The target is an ABM domain-containing protein from Ceratobasidiaceae.

Target sequence: MSNRYIVYITLTPKSSELLEDVRQVMLNTREMFLGLQGSISHDVGVTDGKVHVIETYESAADAERFEKIPEHDEMIQKLLPIVTPDIAVVKLSTVGASR

Starting nanobody binder, numbered sequentially rather than by an antibody scheme: QVQLQESGGGLVQAGGSLRLSCAASGRTDSIHLIGWFRQAPGKEREFVATVTWSGTSAVYADFVKGRFTLSRDNAKNMVYLQMNSLKPEDTAVYYCGALEQFGNYTKAENYAYWGQGTQVTVSS

All structures and outcomes described here are computed predictions, and none has been measured in an experiment.

## Trial 1: Y105Q

Y105, in the binder's CDR3 loop, rests against target L80, P85 and I87. The edit Y105Q replaces its aromatic ring with a flexible amide.

The modelled interface deteriorates sharply, and the starting design remains the running best. The nanobody can no longer be placed reliably on the target. All three target residues are nonpolar, so glutamine probably covers them poorly compared with a broad ring.

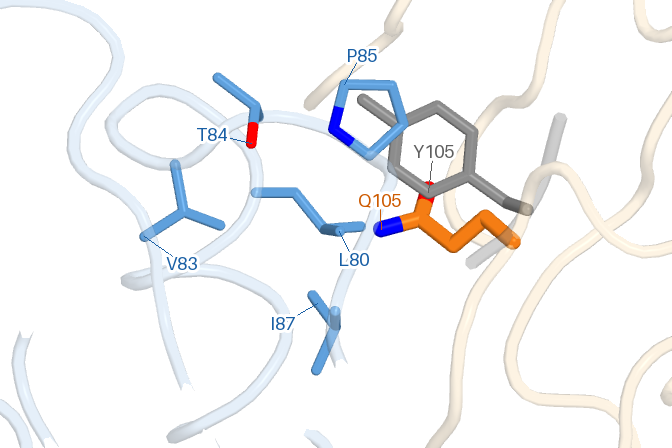
Y105Q near target L80, P85 and I87, with the old side chain in gray, the new one in orange and target residues in blue. These views use one predicted model apiece and draw its polar contacts as dashes; some don't hold up in repeat predictions, and the text doesn't count them.

## Trial 2: S57K and G103F

S57K lengthens a CDR2 serine that grazes target Q77, L80 and P81. G103F adds a ring to a CDR3 glycine lying just within reach of target I87 and V89.

The pair is predicted to be tolerated, but brings no clear gain and is not kept. K57 lies against target Q77 and L80, and F103 against target V89. Meanwhile, binder H32 and N104 lose hydrogen bonds to the target backbone at E67 and I87, respectively, which may cancel the benefit of the added packing.

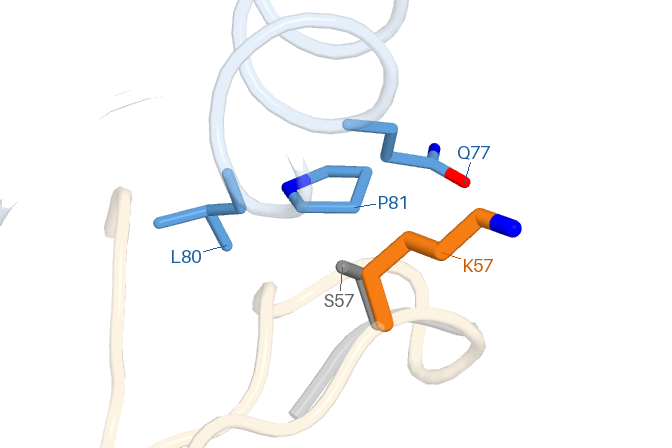
S57K beside target Q77, L80 and P81.

## Trial 3: Y105F

Y105F removes only the hydroxyl from the CDR3 ring that covers target L80, P85 and I87.

This is predicted to weaken binding, so tyrosine stays. F105 keeps all three partners, although binder F102 loses its packing against target L80. The hydroxyl has no evident hydrogen bond to the target, so it may instead help to position the loop.

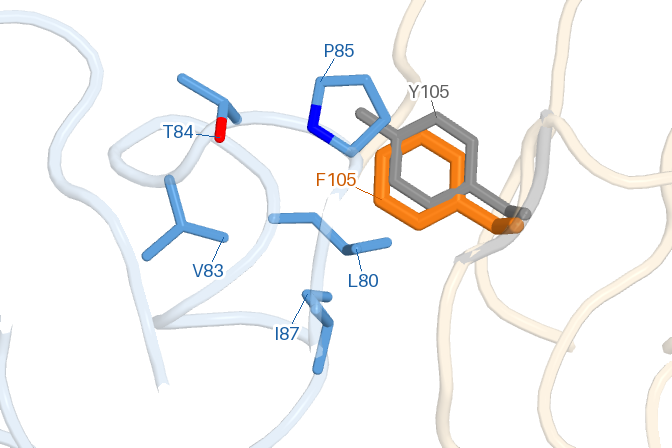
Y105F with target L80, P85 and I87.

## Trial 4: F102Y and Y105V

F102Y adds a hydroxyl to the CDR3 ring that sits against target I76, L79, L80 and I87. Y105V puts a short, branched side chain in place of the ring over target L80, P85 and I87.

The result is a large predicted loss, and both edits are dropped. No dependable bound arrangement emerges. Removing the ring at binder position 105 is a plausible cause, as in trial 1, but F102Y may contribute.

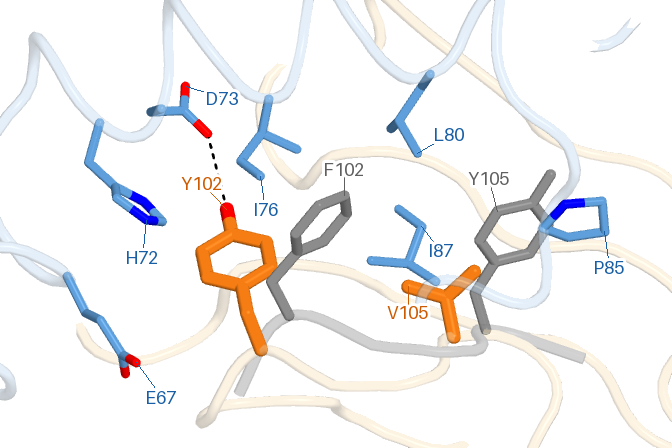
F102Y and Y105V among target I76, L80, P85 and I87.

## Trial 5: T52L and A108P

T52L places a larger, nonpolar side chain at a CDR2 position that contacts target Q77. A108P alters a CDR3 residue with no lasting target contact.

The modelled interface improves, and the design with both edits becomes the running best. L52 reaches target I76 as well as Q77, and the backbones of binder T56 and S57 gain hydrogen bonds to that glutamine. Binder S54 loses its bond to target Q77, F102 its packing on target L80, and N104 its backbone bond to target I87. Leucine may seat CDR2 better on the helix while proline stiffens CDR3, but their effects cannot be separated.

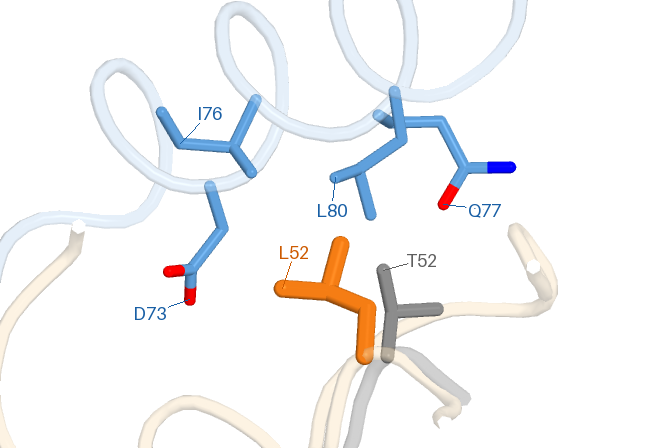
T52L beside target D73, I76, Q77 and L80.

## Trial 6: S54K

In the running best, S54 of CDR2 forms a hydrogen bond with target D73. S54K substitutes a long, positively charged side chain.

The edit is predicted to strengthen binding and is carried forward. K54 only brushes target D73, but binder F102 regains target L80, and binder N104 recovers its backbone bond to target I87. Attraction between lysine and aspartate may help, although no salt bridge appears in this model.

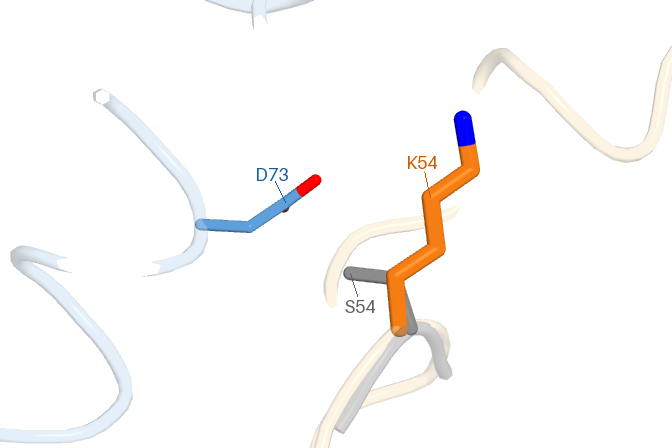
S54K next to target D73.

## Trial 7: Q101D and N104F

Q101D makes an acid of the CDR3 glutamine that hydrogen-bonds to target K91. N104F replaces an asparagine that lies against target P85, bonds to its backbone and also pairs backbone to backbone with target I87.

Together they are predicted to be severely damaging, and neither is retained. D101 sits near the similarly charged target E67. F104 contacts target P85 and D86 and keeps the backbone pairing, but loses the bond to P85. Both repulsion and lost hydrogen bonds could be responsible.

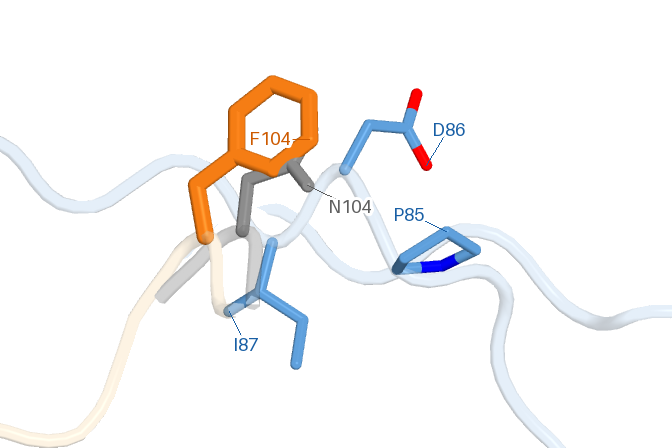
N104F with target P85, D86 and I87.

## Trial 8: N104V

N104V exchanges the CDR3 asparagine bonded to target P85 and I87 for a nonpolar residue of similar size.

A large predicted loss leaves the running best unchanged. V104 makes only glancing contact with those residues, and both hydrogen bonds disappear, as does the one from binder H32 to target E67. The exposed target backbone here seems to need a polar partner, which valine's side chain cannot supply.

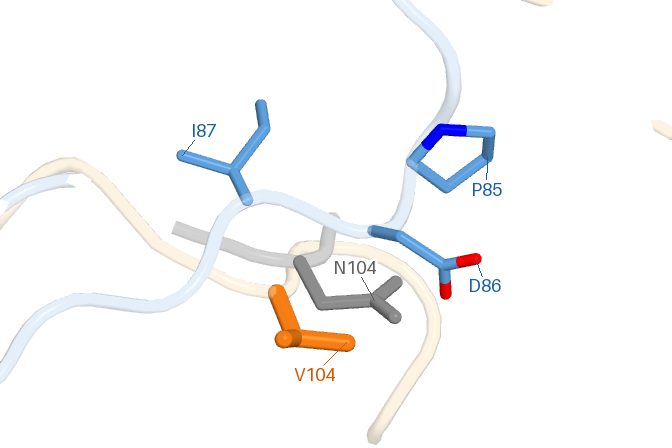
N104V beside target P85, D86 and I87.

## Trial 9: L33N and F102L

L33N puts a polar residue at a CDR1 position that scarcely reaches target L80. F102L removes the CDR3 ring lying against target I76, L80 and I87.

The modelled interface deteriorates greatly, and the pair is discarded. L102 retains target I76 and I87 but not L80, and binder H32 loses its bond to target E67. Reduced packing may matter, or L33 may support the binder's own loops. This trial cannot distinguish the two.

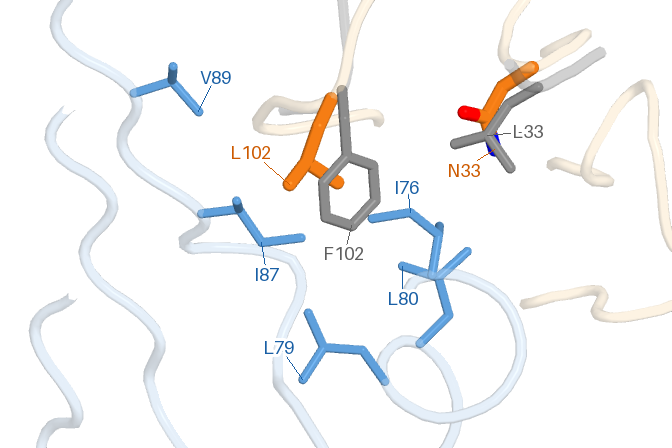
L33N and F102L near target I76, L79, L80 and I87.

## Trial 10: S57K

S57 in CDR2 now nestles against target Q77 and L80, with its backbone bonded to Q77. S57K is made alone this time.

The edit is predicted to be damaging, so serine remains. K57 keeps only the packing on target Q77. Binder F102 also loses target L80, and binder N104 its backbone bond to target I87. Lysine is tolerated alongside G103F in trial 2, but the closer fit of CDR2 since then may leave it less room.

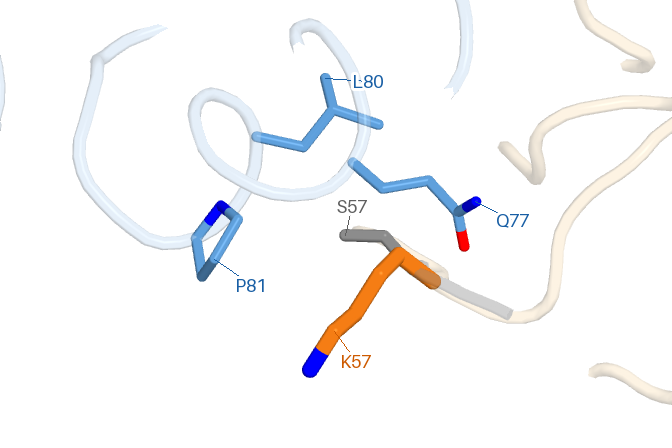
S57K with target Q77, L80 and P81.

## Trial 11: N104F

N104F, now without Q101D, replaces the CDR3 asparagine that bonds to the target backbone at P85 and I87.

Binding is predicted to weaken greatly, and the edit is dropped. F104 again touches target P85 and D86 and preserves the backbone pairing with I87. N104F is thus enough for a large loss by itself. Phenylalanine and valine both forfeit the bond to target P85, which points to the asparagine amide as the important feature.

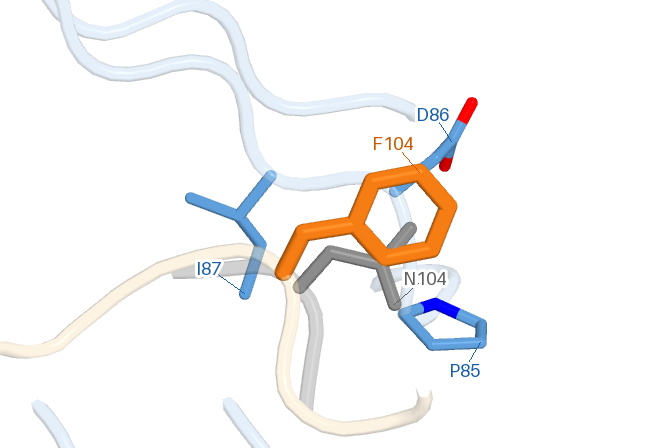
N104F alongside target P85, D86 and I87.

## Trial 12: N104Y and Y105N

N104Y and Y105N swap two CDR3 neighbours: the asparagine bonded to target P85 and I87, and the tyrosine covering target L80, P85 and I87.

The swap is predicted to be highly damaging and is not adopted. The nanobody has no reliable placement from which to read contacts. Its composition is unchanged, so the amide and the ring apparently each need their own position.

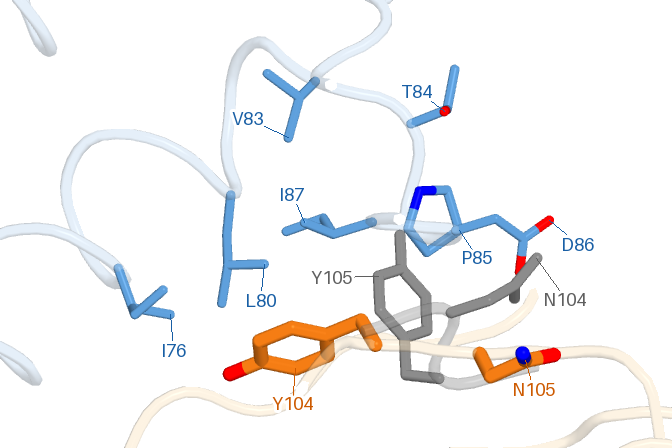
N104Y and Y105N near target L80, P85, D86 and I87.

## Trial 13: F102Y and G103I

In CDR3, F102Y adds a hydroxyl to the ring contacting target I76, L80 and I87. G103I enlarges the glycine that skims target I87 and V89.

The outcome is a predicted loss, and the running best stands. Y102 contacts target H72 and I76, leaving L80 and I87, while I103 makes little contact. Binder N104 loses its backbone bond to target I87, and Y105 its packing there. The hydroxyl may suit the nonpolar patch poorly, or isoleucine may distort the loop.

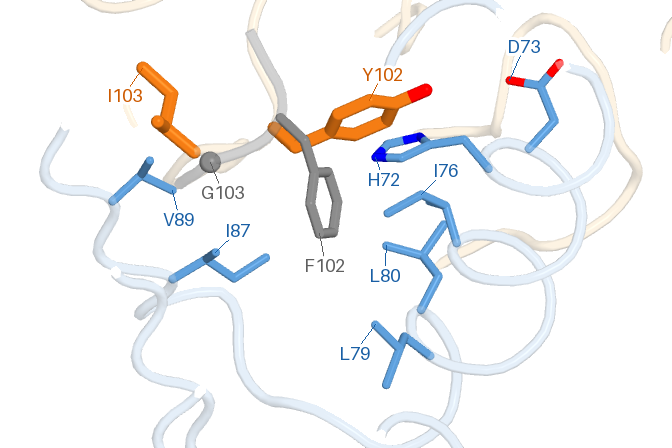
F102Y and G103I among target H72, I76, L80, I87 and V89.

## Trial 14: G55Q and T56Q

G55Q and T56Q place two glutamines in CDR2. G55 hardly touches target Q77, whereas T56 bonds to it through both backbone and side chain.

The modelled interface deteriorates markedly, and neither edit is kept. Q55 reaches target D73, but Q56 has no stable contact, and binder S57 loses its backbone bond to target Q77 and its packing on L80. Disruption of the hydrogen bonds around target Q77 is the likely cause, and either edit could contribute.

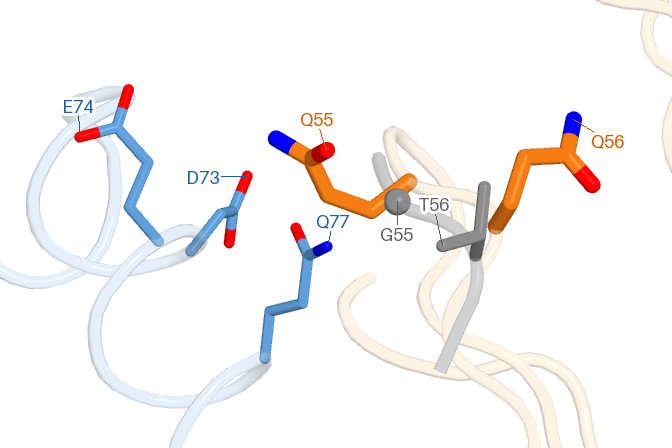
G55Q and T56Q beside target D73, E74 and Q77.

## Trial 15: H32L and G103R

H32L replaces a CDR1 histidine that contacts target E67, H72 and I76, bonding to H72 and the backbone of E67. G103R puts a positive charge on the CDR3 position at the fringe of target I87 and V89.

The pair is predicted to be advantageous, and both edits enter the running best. L32 only grazes target H72, D73 and I76, R103 lies near the similarly charged target K91, and binder N104 loses its backbone bond to target I87. These changes do not explain the gain. It may arise indirectly, since binder S57 gains a bond to the backbone of target Q77 and binder F102 reaches target L79. Neither edit can be credited alone.

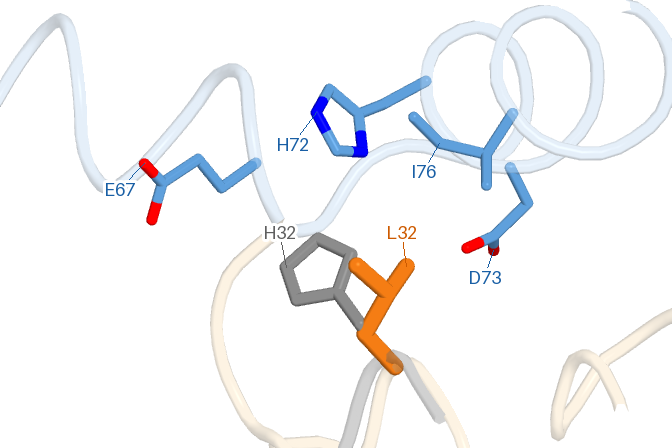
H32L with target E67, H72, D73 and I76.

## Trial 16: L52H

L52H substitutes a polar ring for the CDR2 leucine resting on target I76 and Q77.

It is predicted to weaken binding, so leucine stays. H52 keeps both contacts and adds target D73, which also forms a salt bridge with binder K54. However, binder T56 and S57 each lose a hydrogen bond to target Q77, and those bonds may be worth more than the new contacts.

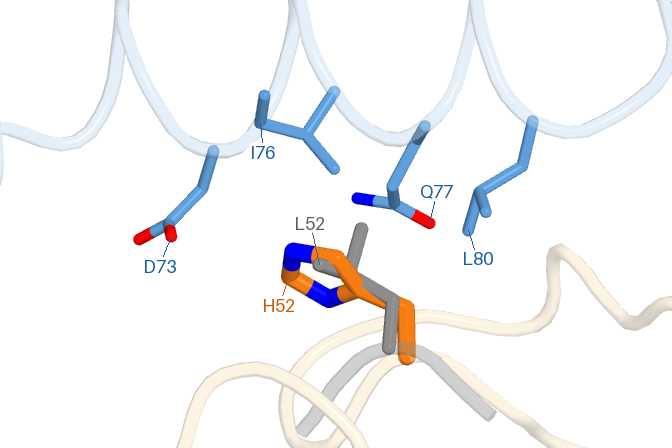
L52H near target D73, I76, Q77 and L80.

## Trial 17: F102L

F102 in CDR3 now contacts target I76, L79, L80 and I87. F102L makes it smaller while keeping it nonpolar.

The modelled interface fares about the same, and the edit is not carried forward. L102 holds only target I76 and I87, and binder V59 loses target L80. Covering I76 and I87 may therefore suffice. This casts suspicion on L33N in trial 9, although the running best has changed since then.

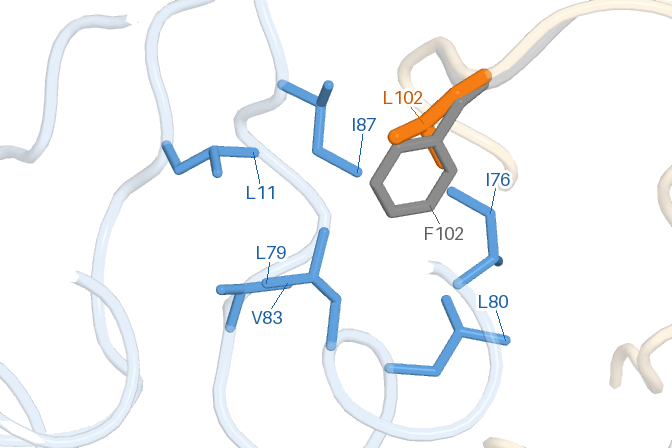
F102L among target I76, L79, L80 and I87.

## Trial 18: L52Y and S57I

In CDR2, L52Y enlarges the leucine against target I76 and Q77. S57I replaces a serine that contacts target Q77 and L80 and hydrogen-bonds to the side chain and backbone of Q77.

The predicted loss is large, and both edits are rejected. Y52 keeps leucine's partners, I57 lies against target Q77, L80 and P81, and binder K54 forms a salt bridge with target D73. Yet binder positions 56 and 57 lose their hydrogen bonds to target Q77, suggesting that the added bulk disturbs this polar fit.

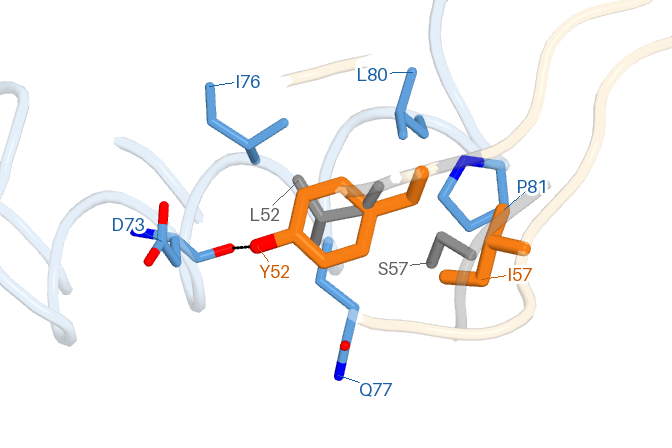
L52Y and S57I beside target I76, Q77, L80 and P81.

## The final design and what the target favors

The overall best design comes from trial 15 and carries H32L, T52L, S54K, G103R and A108P. Its interface is modelled with confidence and represents a large predicted gain over the start.

Final sequence: QVQLQESGGGLVQAGGSLRLSCAASGRTDSILLIGWFRQAPGKEREFVATVLWKGTSAVYADFVKGRFTLSRDNAKNMVYLQMNSLKPEDTAVYYCGALEQFRNYTKPENYAYWGQGTQVTVSS

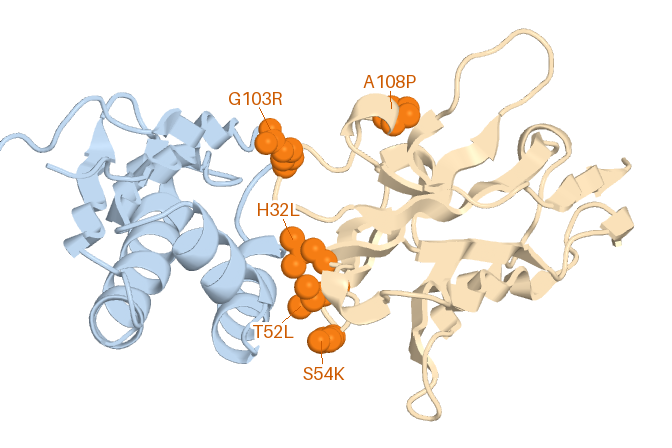
The final complex, with the target in pale blue, the binder in pale orange and side chains that differ from the start as orange spheres.

In the binder's CDR2, the predictions favor leucine at 52 against target I76 and Q77, lysine at 54 near target D73, and the small, polar T56 and S57 bonded to target Q77. Bulkier replacements that break these bonds are disfavored, even when a salt bridge appears.

In CDR3, they favor tyrosine at 105 over target L80, P85 and I87, and asparagine at 104 for its bond to the backbone of target P85. Binder position 102 suits a nonpolar side chain against target I76 and I87, either phenylalanine or, in the final design, leucine. Binder L32 and R103 are supported only as a pair, and P108 only alongside L52. Above all, the predictions argue against removing the ring at binder position 105 or trading the hydrogen bonds to target Q77 and P85 for extra bulk.